Substitutions in a nanobody against a Rhodocyclaceae nitrogen fixation protein

The target was a nitrogen fixation protein from a Rhodocyclaceae bacterium: MTRVAIATQGFSQVSRHAGRAREWIVAELAGEGEAFSFVRITLAAEEILHLATEDKPHPLDGVELFVAGSAGEGFVRHMARRGAEVVLTGETDPQRVCELLSSARALPEPGFDPTRVLCRIRDLFSRH

The starting nanobody, numbered sequentially along its chain, was: QVQLVESGGGLVQAGGSLRLSCAASGITISDYAMGWYRQAPGKERELVAGIGRFYGSTYYADSVKGRFTISRDNAKNTVYLQMNSLKPEDTAVYYCAAKKRGFGGYFYWGQGTQVTVSS

Computed backbone of the complex, before any changes:
Amino acid sequence: MTRVAIATQGFSQVSRHAGRAREWIVAELAGEGEAFSFVRITLAAEEILHLATEDKPHPLDGVELFVAGSAGEGFVRHMARRGAEVVLTGETDPQRVCELLSSARALPEPGFDPTRVLCRIRDLFSRH
Amino acid sequence: QVQLVESGGGLVQAGGSLRLSCAASGITISDYAMGWYRQAPGKERELVAGIGRFYGSTYYADSVKGRFTISRDNAKNTVYLQMNSLKPEDTAVYYCAAKKRGFGGYFYWGQGTQVTVSS
């Protein structure tokens, strides 16, 4: 199981502000082609990752991969010091992020043209 | 029992190169975020380079960016740090580290290997 956290606004759009994001979708990825589950987590204002310390339990403990639309160098450094990867994506739909990750497919890069057919064709089929 | 064993340290002239190795046993490194830390006398231990387990994304401290390269060989269960264009400021004990559970998790540490860069 791999725990992934997606920064969101309102749980409907991938956020561009990972360190200050309060609304996260946390997914448990069981492996390629396996079913996944996710939950919505709302951080308290003092629990945003910009302010997080390792001396207290945190709602995002155990996350190995953080996904956002953008992140500052300080956030990336902070997550690297804690052994977590940060990936940035142009995908705006958090559900599609989960689907791409669960199938071991690359995420669209930030500023990526959303009209690329191959990535969009799979999303259409997986909603069926 | 988890063991991380560093090797490849030593004395080198400024401008020179060294390659550090970290052989792991008791864990499979592909399941871990791996990293190299260093600690000079009187200073705090700092993350020098890291490599993630999911995408293999790399991180480098600003002071080593462009000079150091982290890599891993999962078949040999070994992590490397190629250190080029070494400076006296790179003198430190270098530690291999493995991080279980990502954010909020815990580290396994190696014993360290000394790197000394003479001017």

Every structure and binding outcome here came from computational prediction, and none was measured.

The first candidate carried Ser57→Asn in CDR2, which was predicted to leave the binder about as potent as the starting template. Serine already hydrogen-bonded to the target's Glu85 through both backbone and side chain. Asparagine kept both bonds and added one to the backbone of target Val86, but the addition brought no evident benefit, and serine stayed.

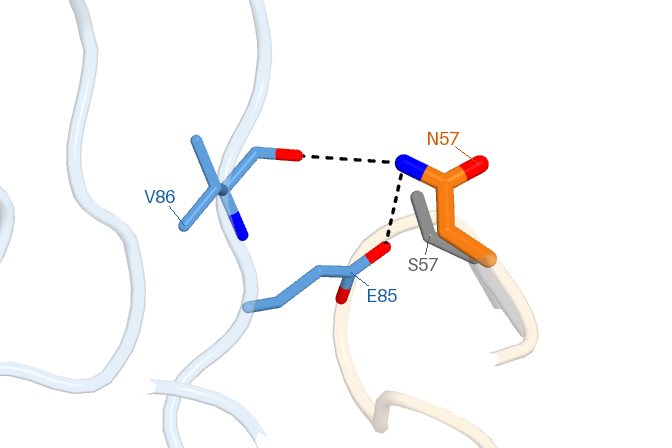
Ser57→Asn beside target Glu85 and Val86, with the old side chain in gray, the new one in orange and target residues in blue. Here and below, any dashes link polar atoms that lie close in one sampled model; the description keeps to bonds found in a majority of the models.

Phe54→Val, also in CDR2, was beneficial for modelled binding. Phenylalanine had rested against the target's Thr2, Leu65 and Leu101. Valine traded Leu101 for Glu64 and kept the backbone hydrogen bond to target Glu85, while the binder's neighbouring Tyr55 gained a bond to the backbone of target Leu107. The smaller hydrophobic side chain may have let the loop settle more comfortably. This candidate became the template.

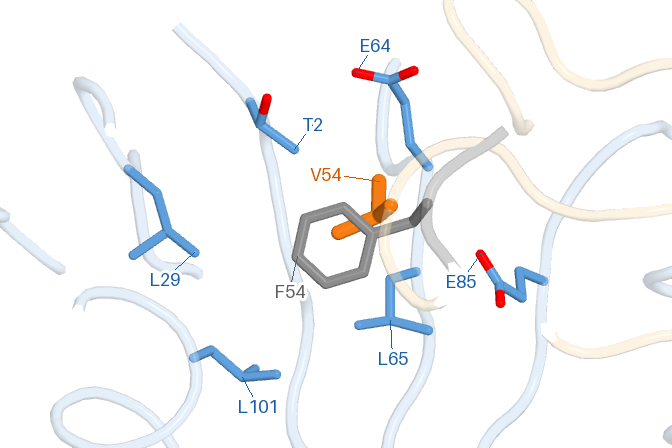
Phe54→Val among target Thr2, Glu64, Leu65, Glu85 and Leu101.

The predicted affinity conferred by Phe103→Leu, in CDR3, exceeded that of the template. Leucine no longer reached the target's Leu49 and His58, but it still lay against Leu60, Phe66, Met79 and Arg82 and kept the main-chain hydrogen bonds to Gly62 and Val63. This largely hydrophobic pocket apparently suited a compact aliphatic group better than a ring that touched more of it. Leu103 was carried forward with Val54.

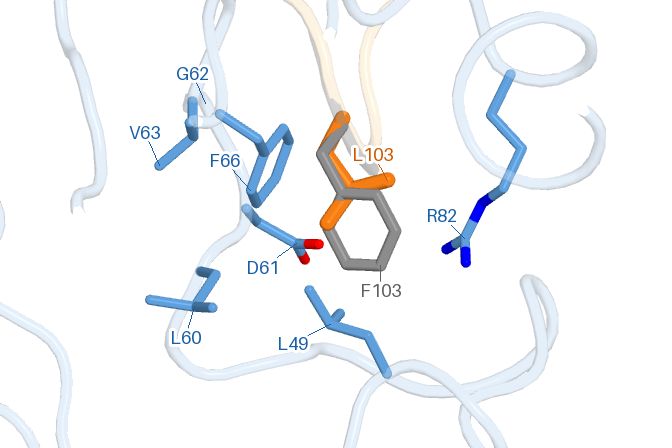
Phe103→Leu with target Leu49, Leu60, Gly62, Val63, Phe66 and Arg82.

Gly102→Leu, one step back along CDR3, was predicted to make the binder far less potent than the template. Glycine had only grazed the target, and leucine found no real packing either. Meanwhile, the binder's Tyr37 and Lys99 lost their hydrogen bonds to the backbones of target Arg81 and Arg82, respectively. The loop probably depended on glycine's small size or conformational freedom, and glycine was retained.

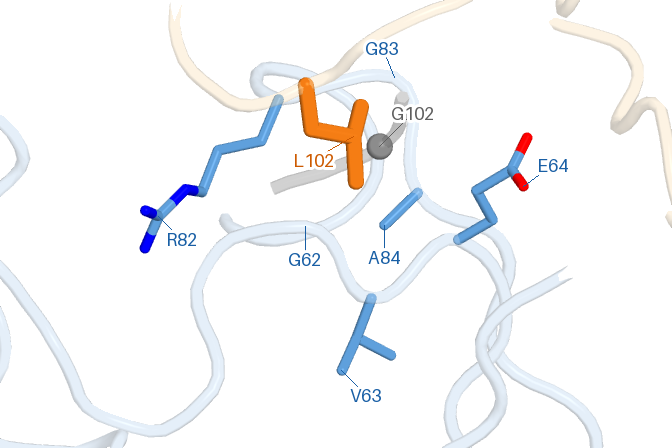
Gly102→Leu near target Gly62, Val63, Glu64, Arg82 and Gly83.

For computed binding, Tyr59→Glu in CDR2 was detrimental. Tyrosine had lain across Val76, Arg77 and Ala80 on a target helix, whereas glutamate touched only Val76 and Ala80. An acid might seem a natural partner for Arg77, but the salt bridge that appeared came from the binder's Asp62, and it seemingly could not make up for the missing ring. The template was unchanged.

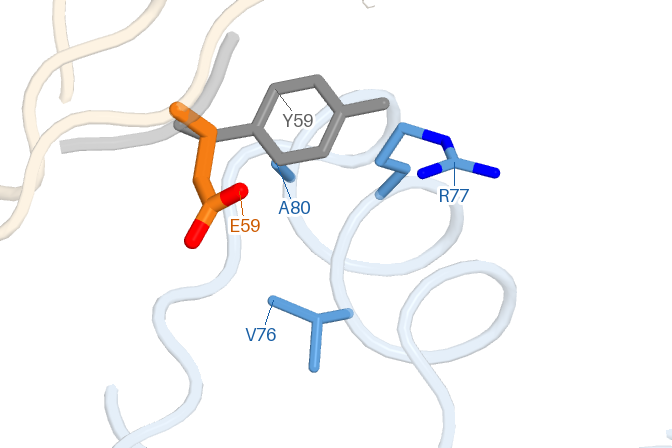
Tyr59→Glu against target Val76, Arg77 and Ala80.

With Ser57→Thr, the expected affinity roughly equalled the template's. Threonine retained a hydroxyl and reproduced serine's hydrogen bonds and packing with target Glu85. As with asparagine, a small, neutral polar side chain seemed to be enough here. The extra methyl group offered no clear advantage and was not adopted.

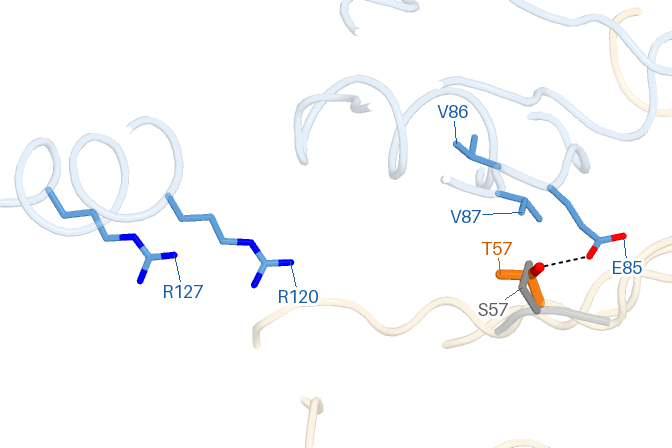
Ser57→Thr with target Glu85, Val86 and Val87.

Leu103→Tyr rendered the binder less potent than the template in the prediction. Tyrosine kept the main-chain bonds, reached target Leu49, His58 and Ala84, and added hydrogen bonds to His78 and Arg82. However, it lost touch with target Leu60, and the binder's Tyr37 lost its bond to target Arg81. Fitting an aromatic ring into this pocket again appeared to cost more than its extra contacts returned, so leucine stayed.

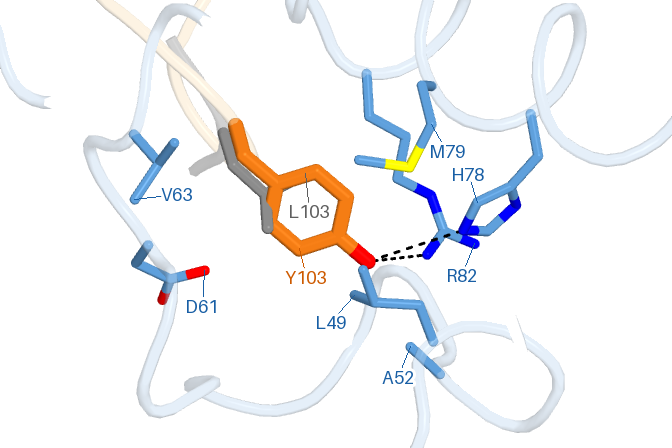
Leu103→Tyr among target Leu49, Val63, His78, Met79 and Arg82.

Gly52→Ala, in CDR2, was severely detrimental to predicted binding. Glycine had scarcely met target Glu85, whereas the new methyl group pressed against it, and the nanobody shifted on the target. The binder's Gly56 lost its backbone bond to Glu85, Val54 left target Thr2, and Tyr59 left target Val76. There was probably no room for even a small side chain so close to the target strand. The substitution was dropped.

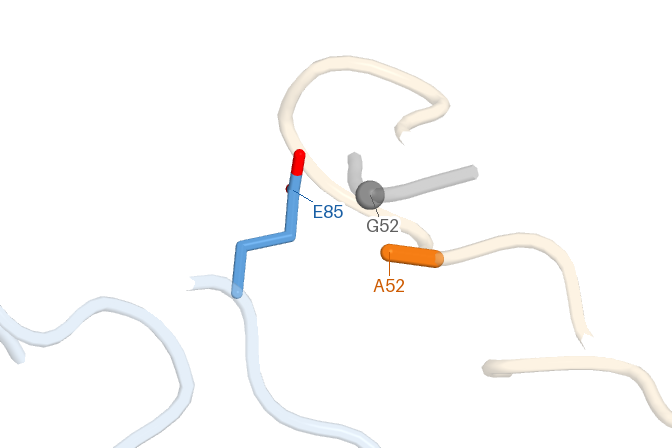
Gly52→Ala next to target Glu85.

The modelled affinity with Tyr59→Gln trailed that of the template. Like glutamate, glutamine touched target Val76 and Ala80 but gave up tyrosine's contact with Arg77. That arginine paired with the binder's Asp62, although it also lay near the like-charged binder Lys65. Since a neutral amide also fell short, loss of the ring was a likelier common cause than charge. Tyrosine remained.

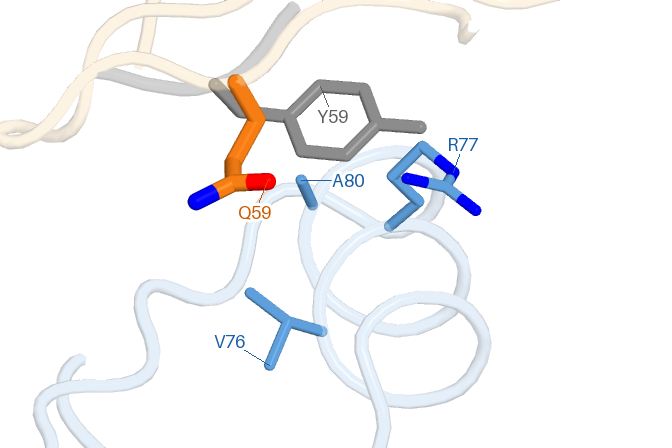
Tyr59→Gln against target Val76, Arg77 and Ala80.

Ser57→Tyr was expected to make the binder less potent than the template. Tyrosine kept the backbone bond to target Glu85 and leaned on Val87, but serine's side-chain bond to Glu85 was gone. The binder's Tyr55 also lost its hold on target Leu107. New hydrophobic contact seemed a poor exchange for a short polar interaction, and the candidate was set aside.

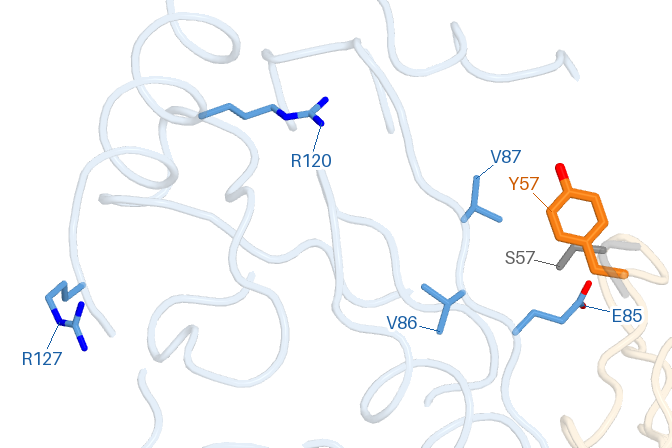
Ser57→Tyr with target Glu85, Val86, Val87, Arg120 and Arg127.

In CDR3, Arg101→Gly was beneficial for predicted binding. Arginine had merely skirted target Gly62, Val63 and Glu64, forming no salt bridge despite the nearby acid. Glycine only brushed Gly62, and the binder's Leu103 lost contact with target Met79, so the contacts did not explain the gain. Removing a long, little-used side chain may have eased the loop's conformation. Gly101 joined Val54 and Leu103 in the template.

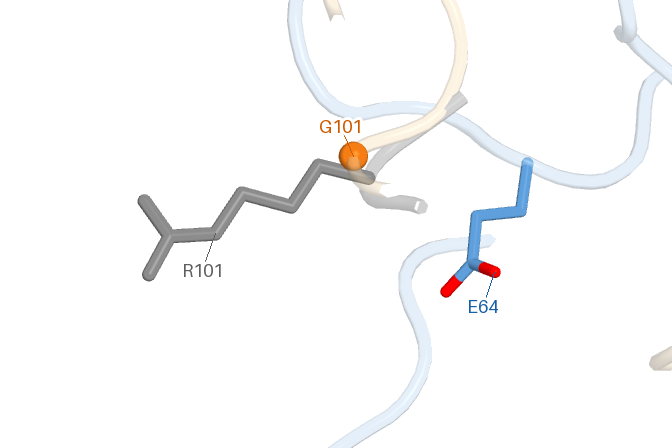
Arg101→Gly near target Glu64.

The computed affinity conferred by Gly102→Phe fell below that of the new template. Where glycine had made only glancing contact, phenylalanine entered the pocket lined by target Leu49, Leu60, Phe66 and Met79. It took over the Leu60 contact and the main-chain bonds to target Gly62 and Val63 from the binder's Leu103. The ring thus displaced an existing anchor, presumably leaving the loop in a less favorable register, and Gly102 was kept.

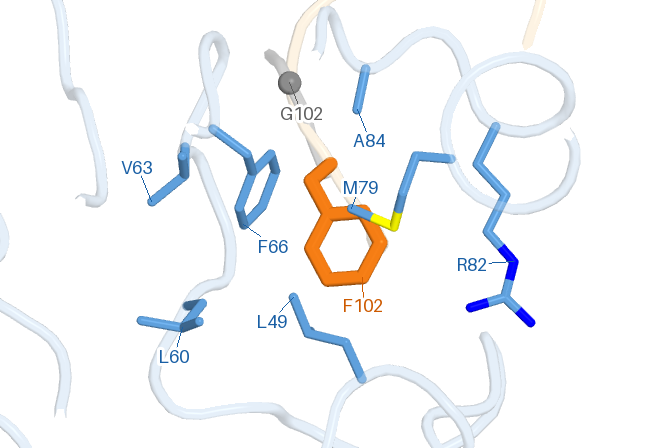
Gly102→Phe among target Leu49, Leu60, Val63, Phe66, Met79 and Ala84.

Gly101→Leu was predicted to leave the binder much less potent than the template. Unlike glycine, leucine packed against target Glu64, but the binder's Tyr37 lost its bond to target Arg81, and Ser57 no longer packed against target Glu85. A hydrophobic group is a poor partner for a carboxylate, and together with the arginine result this suggested that the loop did better without bulk here. Glycine stayed.

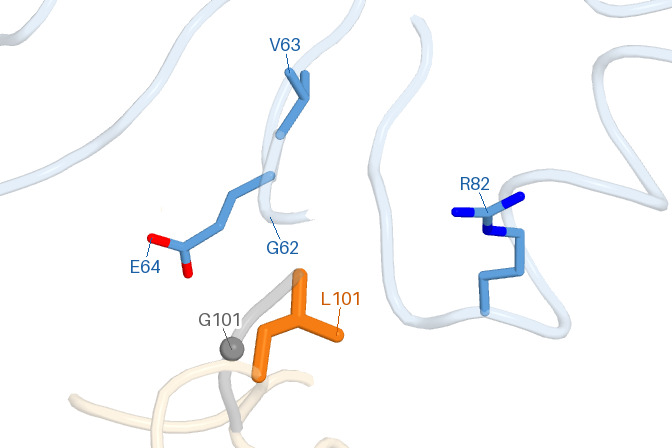
Gly101→Leu near target Gly62, Val63, Glu64 and Arg82.

Back in CDR2, Ser57→Arg was detrimental to modelled binding. Arginine lay along target Glu85 and Val87, but it made no salt bridge and did not replace serine's side-chain hydrogen bond. The binder's Tyr55 also lost its bond to target Leu107. The charge was complementary, but the side chain was probably too long to use it, and the template stood.

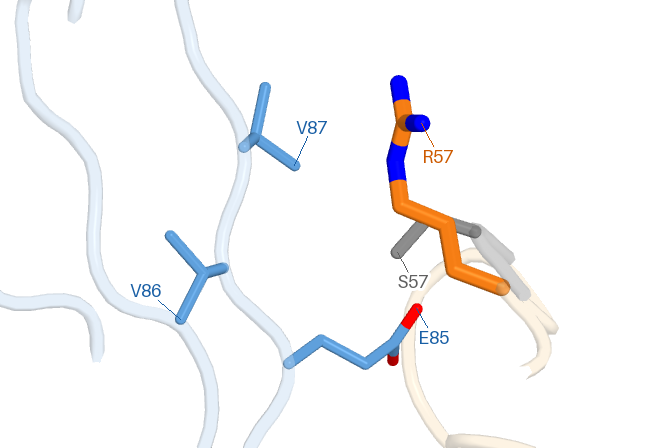
Ser57→Arg beside target Glu85, Val86 and Val87.

The affinity predicted for Tyr59→Gly trailed the template's by a wide margin. Tyrosine's packing across target Val76, Arg77 and Ala80 disappeared, and glycine made no consistent contact in its place. The binder's Asp62 again paired with target Arg77 without rescuing the design. Covering this helix face appeared to matter a good deal, and the substitution was discarded.

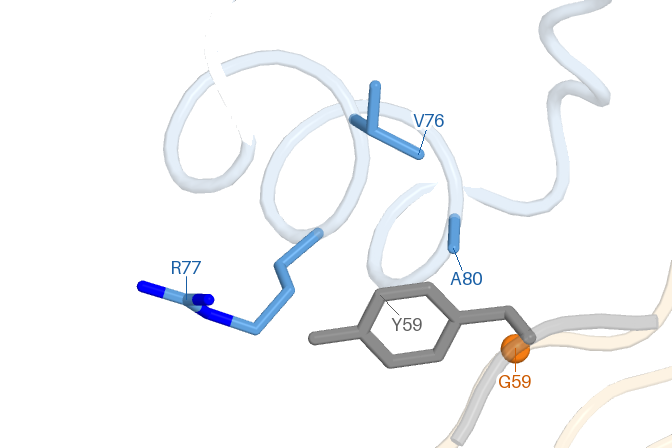
Tyr59→Gly with target Val76, Arg77 and Ala80.

Tyr59→Phe left the binder about as potent as the template in the prediction. Phenylalanine covered target Val76, Arg77 and Ala80 just as tyrosine had, and no other contacts changed. This separated the ring from its hydroxyl and suggested that the ring did the work. With no clear gain, tyrosine was retained.

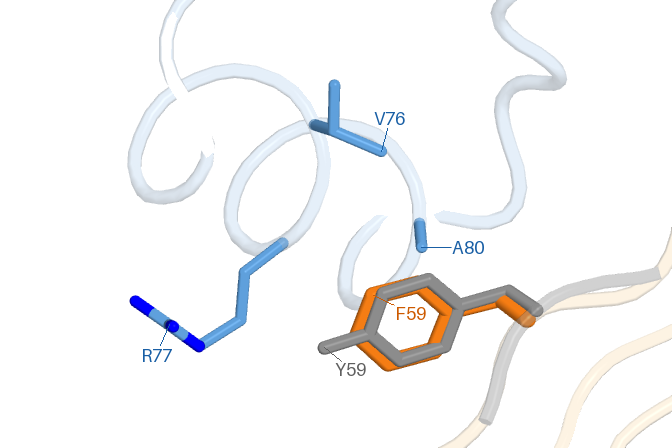
Tyr59→Phe against target Val76, Arg77 and Ala80.

For expected binding, Ser57→Asp was detrimental. The backbone bond to target Glu85 survived, but serine's side-chain bond gave way to a close approach between negative charges. The binder's Tyr55 also lost packing against target Leu101 and Ala106. Given that the similarly sized asparagine had been tolerated, repulsion and the lack of a hydrogen-bond donor were the likely causes. Serine stayed.

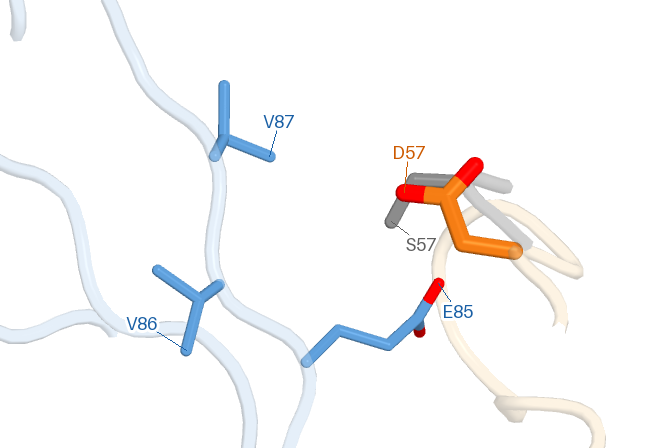
Ser57→Asp beside target Glu85, Val86 and Val87.

Ser57→Tyr was tried again, now on the template containing Gly101, and its computed affinity fell far below that template's. The ring spread over target Glu85, Val86, Val87, Arg120 and Ile121, much more surface than serine had touched. Yet the side-chain bond to Glu85 was again missing, as was the bond from binder Tyr55 to target Leu107. Broader contact apparently could not replace these specific interactions, and the candidate was not kept.

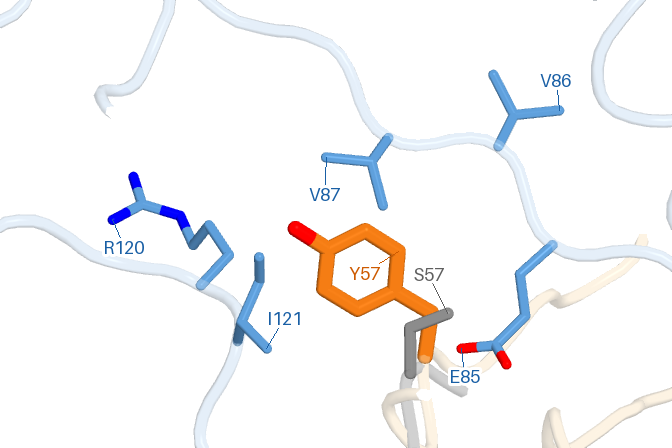
Ser57→Tyr with target Glu85, Val86, Val87, Arg120 and Ile121.

The best design overall combined Phe54→Val, Phe103→Leu and Arg101→Gly. It was predicted to bind far better than the starting nanobody, and its interface was modelled with confidence.

Its sequence was: QVQLVESGGGLVQAGGSLRLSCAASGITISDYAMGWYRQAPGKERELVAGIGRVYGSTYYADSVKGRFTISRDNAKNTVYLQMNSLKPEDTAVYYCAAKKGGLGGYFYWGQGTQVTVSS

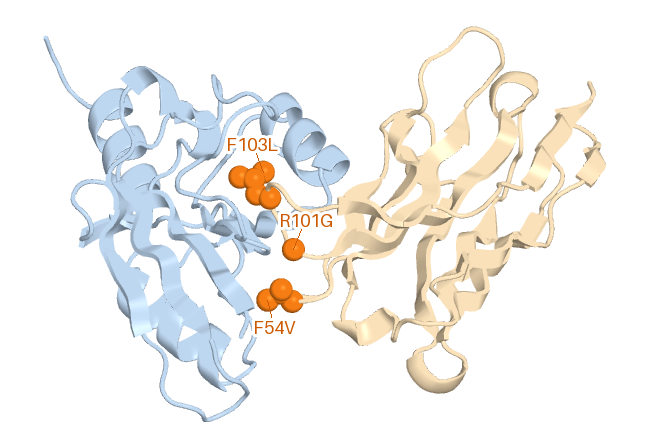
The whole final complex, with the target in pale blue, the binder in pale orange and the substitutions Phe54→Val, Phe103→Leu and Arg101→Gly as orange spheres.

Taken together, the predictions favored a CDR2 fitted closely to target Glu85, with backbone hydrogen bonds from binder residues 54 to 57. That fit went best with glycine at 52, the compact hydrophobic valine at 54, and a small, neutral hydrogen-bond donor at 57, whether serine, threonine or asparagine. Binder position 59 called for an aromatic ring, tyrosine or phenylalanine, over target Val76, Arg77 and Ala80. In CDR3, the predictions favored glycines at 101 and 102, followed by a leucine at 103 that packed against target Leu60 and Phe66 while its backbone paired with Gly62 and Val63.

Other binder residues supported the modelled interface but were never varied. Arg53 formed a salt bridge with target Glu64, Tyr55 lay in a hydrophobic patch including target Leu65, Val87 and Leu101, and Tyr37, Leu47, Lys99 and Phe107 held the target stretch from Ala80 to Gly83.

The predictions disfavored even alanine at binder position 52, large or charged residues at 57, loss of the ring at 59, bulk at 101 or 102, and aromatics at 103. Every predicted gain came from a smaller side chain, while larger ones often bought new contacts at the expense of hydrogen bonds already in place.